The target was the DUF2190 domain-containing protein from Burkholderiaceae.

Target sequence: MAEANSIQMAKVLASPPVKLQPNERNGRSRIMFAQIVWISGQIGDTVYLGRIPAGARITGCWLNTAAGTASSTLAIGLRKASDKTVIDATGLAAATSIASAQKTDTISTGTLTKNGLSYVTQQEVDVYGTLAGAVTPVSPGQAIAVTVDYVSD

Starting minibinder sequence: SRVEIEFDEDARLEIEFEVRENGSPIFAMNFEMDVPDGDYEAAYERIEEAQELFEEAYEEFREEYLN

All structures and binding effects described here were computed, not measured.

## Round 1: R20Y

The starting design served as the first template, the design to beat. On its second strand, R20 formed a salt bridge with target D45 and a hydrogen bond to the backbone of target T46. R20Y probably left the binder holding the target far less tightly, according to the prediction.

The variant could not be placed reliably on the target. Tyrosine lacks arginine's charge and flexible reach, so it presumably could not replace those polar links.

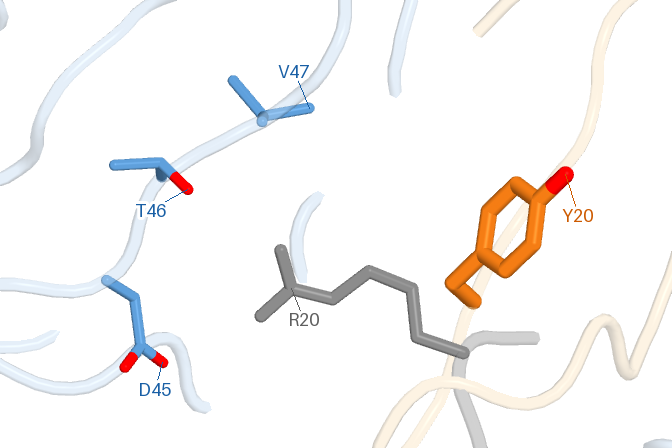
R20Y laid onto the template's pose, with the old side chain gray, the new one orange and target D45, T46 and V47 blue. Throughout, dashed lines are the polar contacts of just the one model drawn; the text counts only contacts that most of the models share.

## Round 2: Y40F

Y40, on the binder's helix, rested against target I31. Bearing the Y40F substitution, the binder was predicted to bind less strongly.

F40 still touched I31, but the binder shifted, and its N30 and E32 changed partners. Only a hydroxyl had been removed, and the contacts did not reveal why it mattered.

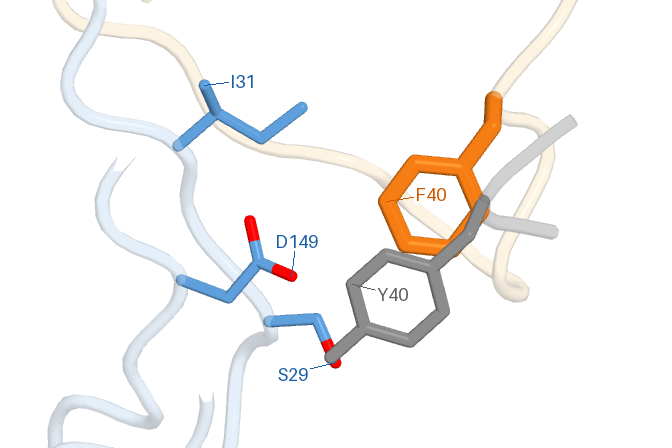
Y40F beside target S29, I31 and D149.

## Round 3: D34Y

D34, on the binder's third strand, lay against target R28 and formed salt bridges with both R28 and R30. Versus the template, D34Y was predicted to bind worse.

Y34 leaned on target R30 in a shifted pose, with neither salt bridge left. This pair of arginines seemed better served by a negative charge than by an aromatic ring.

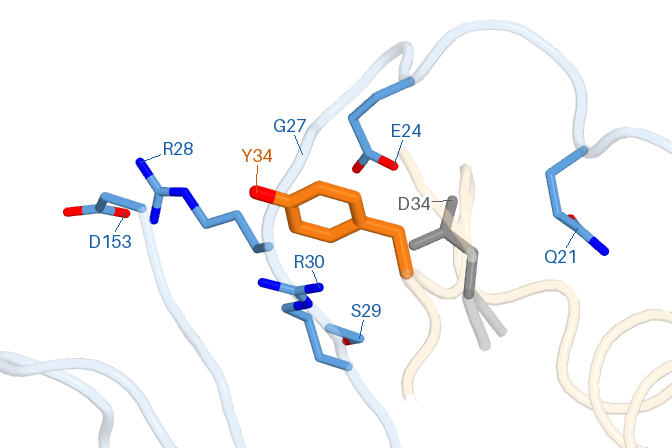
D34Y among target residues including R28, S29 and R30.

## Round 4: E16L

E16, on the binder's second strand, had no lasting contact with the target. In the model, E16L probably left the binder attached far less tightly.

No dependable pose emerged, and with no contact to lose at this position, the size of the drop went unexplained. The starting design remained the template.

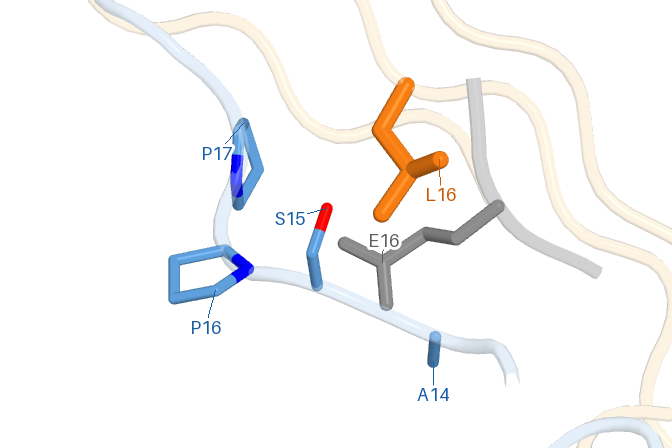
E16L laid onto the template's pose, with target A14, S15, P16 and P17.

## Round 5: P25L

P25, early in the binder's third strand, packed against target I39 and shared a backbone hydrogen bond with it. Bearing P25L, the binder was predicted to bind far more strongly, and it became the template.

L25 kept both contacts while the pose adjusted. Binder N22 gained a hydrogen bond to target D45, binder N30 one to the backbone of target L49, and binder E32 a salt bridge with target R30. Binder S24 and N30 let go of target S40 and A34, respectively. Proline restricts the backbone and lacks an amide hydrogen, so replacing it may have let the strand settle better along the target.

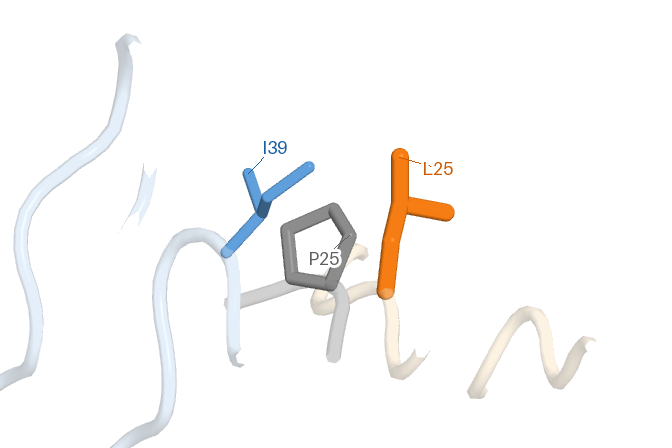
P25L beside target I39, with the old binder laid onto the new pose.

## Round 6: V35Q

V35, in the binder's loop after the third strand, made a backbone hydrogen bond with target S29 and nestled against S29, R30 and I31. Versus the new template, V35Q was computed to bind far worse.

Q35 kept those contacts, but the binder moved: its I47 left target I31, and its Y40 met target L20. A long polar side chain may have fitted poorly where a compact hydrophobic one had sat.

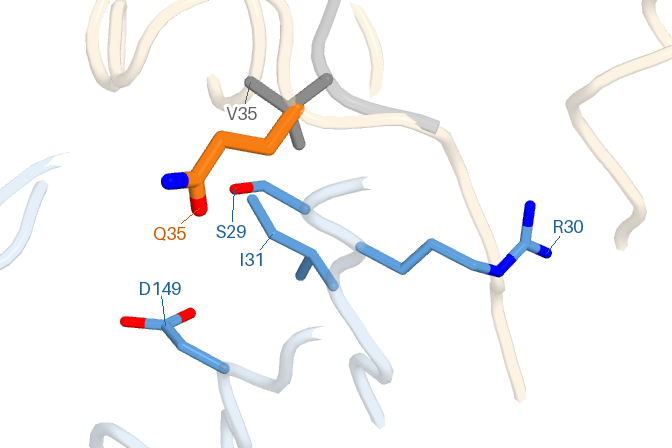
V35Q with target S29, R30, I31 and D149.

## Round 7: F31L

F31, on the binder's third strand, met target F33 through both packing and a backbone hydrogen bond. F31L probably left predicted binding about as tight as before, and it was not adopted.

L31 preserved both interactions, although binder E32 lost its salt bridge with target R30 as the pose moved. A hydrophobic side chain without a ring apparently sufficed.

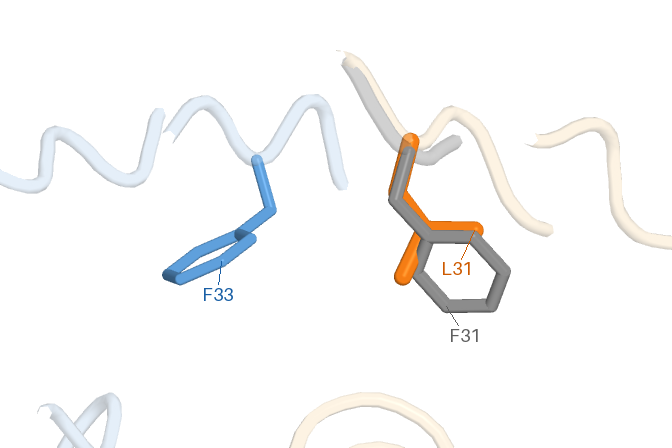
F31L next to target F33.

## Round 8: D37G

D37, in the loop leading to the binder's helix, had no consistent target partner. Bearing D37G, the binder was expected to bind with roughly unchanged strength, so the template stood.

G37 found no partner either, though a shift brought binder D34 against target R30. The side chain at position 37 seemed to contribute little.

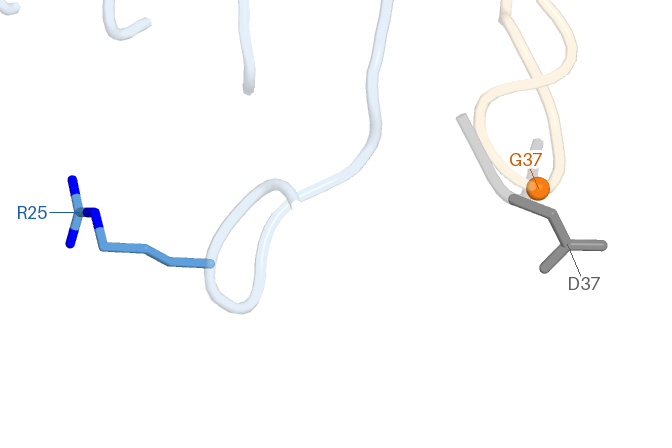
D37G with target R25.

## Round 9: Y58V

Y58, on the binder's helix, lay against target V37. Versus the template, Y58V was predicted to bind about equally well and was set aside.

The shorter valine lost that contact. In the altered pose, binder F27 packed against target V37 and binder R62 hydrogen-bonded to the backbone of target P140, while binder A28 left target I36. These gains and losses may have cancelled out.

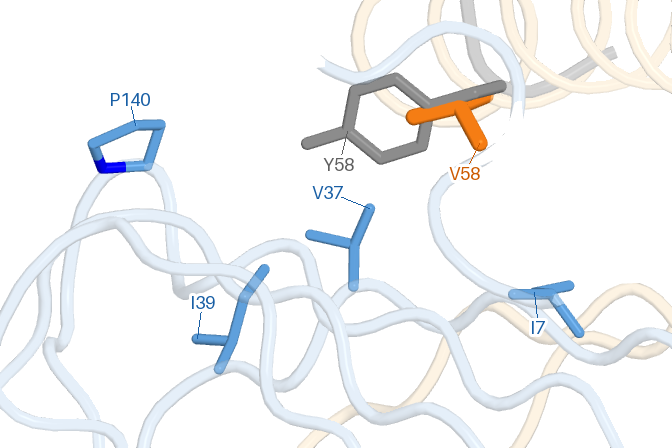
Y58V with target I7, V37, I39 and P140.

## Round 10: A28L

A28, on the binder's third strand, touched target I36. A28L probably left the modelled grip about as tight, and alanine was retained.

L28 reached target Y48 as well as I36, with some movement of the binder. There appeared to be room for a larger side chain, but an extra contact did not automatically bring a benefit.

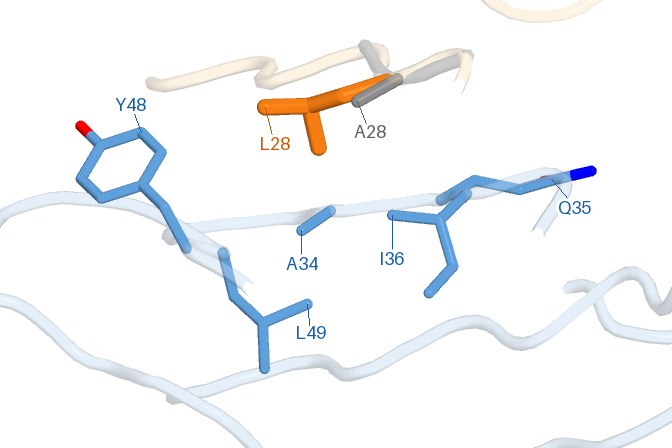
A28L amid target A34, Q35, I36, Y48 and L49.

## Round 11: L66I

L66, at the end of the binder's helix, only grazed target I39. Bearing L66I, the binder had essentially unchanged predicted strength, and the template stayed.

I66 was just as peripheral, which likely explained the tolerance. Elsewhere, binder S24 and Y44 picked up target S40 and P17, respectively, while binder F54 lost target Q35.

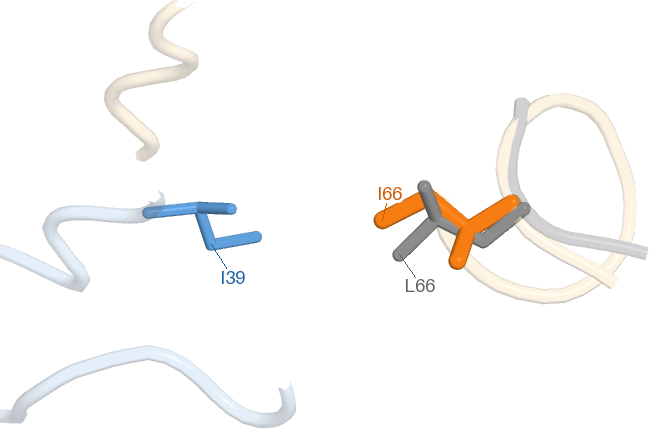
L66I near target I39.

## Round 12: L25M

The binder's L25 sat against target I39 and was hydrogen-bonded to it through the backbone. Versus the template, L25M was computed to bind about as well, so leucine stayed.

M25 made the same contacts despite a shift in pose. This fitted the idea that the earlier gain came from replacing proline with a less constrained hydrophobic residue, rather than from leucine's exact shape.

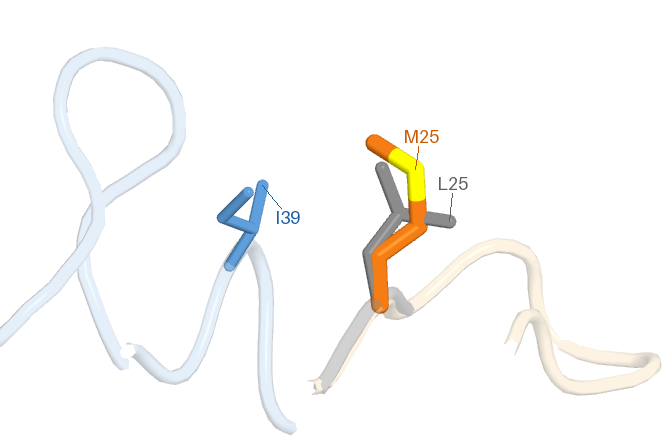
L25M beside target I39.

## Round 13: E16W

E16, on the binder's second strand, still lacked a stable target contact. By prediction, E16W probably left the binder holding the target more tightly. The change joined P25L in the template.

The pose shifted, and W16 packed against target Y48. Leucine had fared very badly here, so hydrophobicity alone was an unlikely explanation. Tryptophan's broad ring may have reached a surface that leucine could not, although the two were tried on different templates.

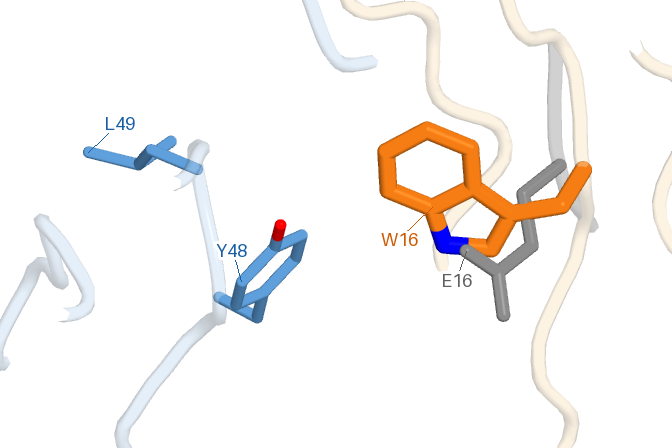
E16W with target Y48 and L49, the old binder laid onto the new pose.

## Round 14: F27L

F27, on the binder's third strand, shared a backbone hydrogen bond with target V37. Bearing F27L, the binder was predicted to bind about as strongly as the new template, and the change was dropped.

L27 kept the bond, and the binder's F61 and L66 settled against target I39 as the pose moved. Because the bond used main-chain atoms, it presumably did not need the ring.

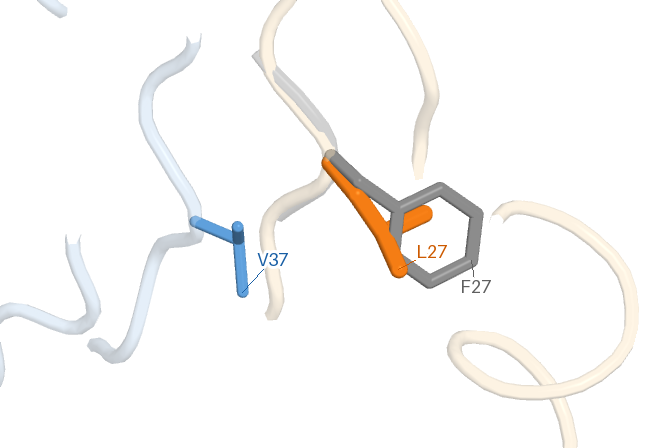
F27L beside target V37, with the old binder laid onto the new pose.

## Round 15: F31L

F31L was tried again, now alongside W16, with binder F31 still packed against and backbone-bonded to target F33. Versus this template, it was expected to bind about equally well and was not kept.

This time L31 retained only the hydrogen bond. Binder M33 took over from binder I47 in packing against target I31, and binder F54 reached target I36, perhaps compensating.

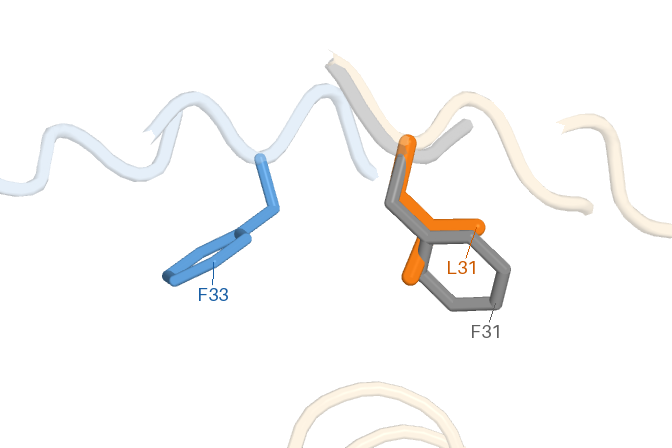
F31L with target F33.

## Round 16: D37G

The binder's loop residue D37 still made no persistent target contact. D37G probably left computed binding about as tight, and aspartate remained.

Glycine made no contact either, and the pose held, again suggesting that this side chain lay outside the working interface.

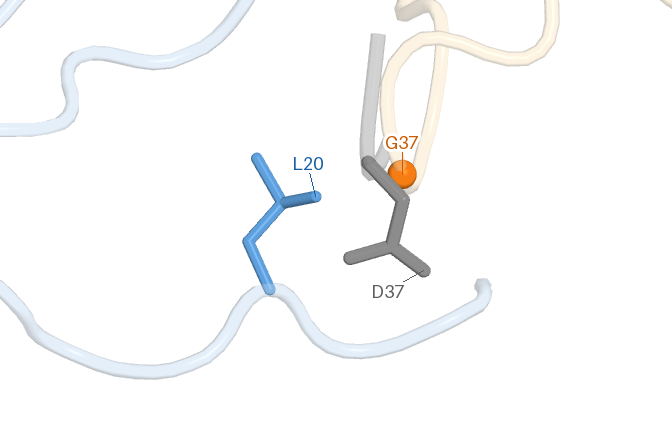
D37G with target L20.

## Round 17: E6Q

E6, on the binder's first strand, had no regular partner on the target. Bearing E6Q, the binder was modelled as binding with much the same strength, and the template was kept.

Q6 also stayed clear of the target, probably too far away for the lost charge to matter.

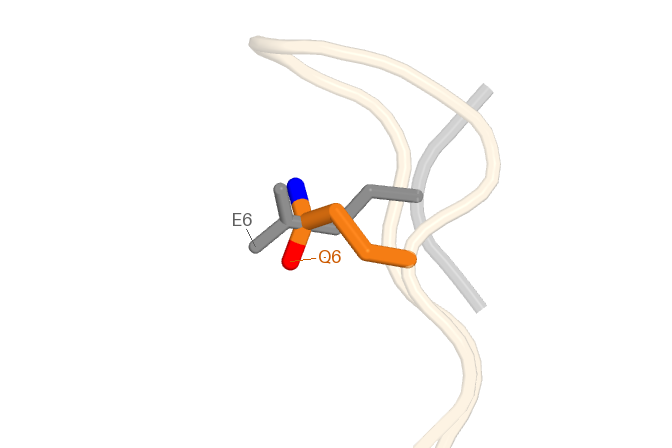
E6Q, with no target residue near enough to be drawn.

## Round 18: E32S

E32, on the binder's third strand, formed a salt bridge with target R30 and lay against target M32. Versus the template, E32S was predicted to bind about equally well and was not carried forward.

In a shifted pose, S32 only brushed target R30, I31 and M32. The salt bridge seemed dispensable, perhaps because binder D34 also paired with R30.

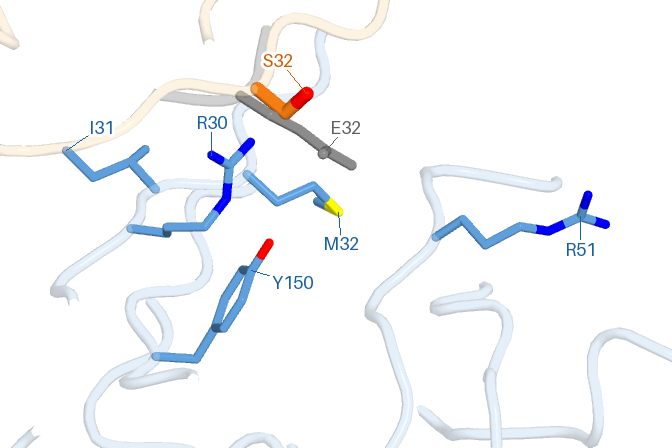
E32S with target R30, I31, M32, R51 and Y150.

## The final design and the target's preferences

The best design carried P25L and E16W. It was predicted to bind far better than the starting design, with a confidently modelled interface.

Final sequence: SRVEIEFDEDARLEIWFEVRENGSLIFAMNFEMDVPDGDYEAAYERIEEAQELFEEAYEEFREEYLN

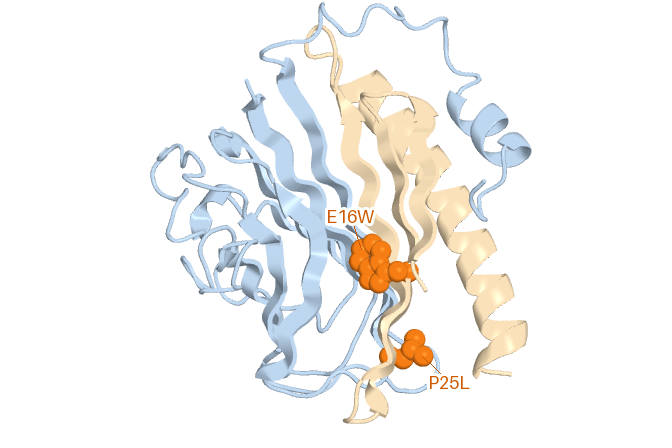
The final complex, with the target pale blue, the binder pale orange and the changed side chains, W16 and L25, as orange spheres.

The predictions favored a binder that paired strand to strand with the target. Binder positions 25, 27, 29, 31, 33 and 35 made backbone hydrogen bonds with target I39, V37, Q35, F33, I31 and S29, respectively. Binder I26 packed against target I36, W38 and V47, while the helix covered target I31, F33, Q35 and V37.

The favored side chains on the binder were leucine or methionine at 25, tryptophan at 16 against target Y48, compact valine at 35 and tyrosine at 40. Complementary charges were preferred at 20, with arginine near target D45 and T46, and at 34, with aspartate facing target R30. Positions 6, 27, 28, 31, 32, 37, 58 and 66 tolerated the single changes tried, without benefit.

The predictions argued against tyrosine at binder position 34 and phenylalanine at 40, and most strongly against proline at 25, leucine at 16, tyrosine at 20 and glutamine at 35.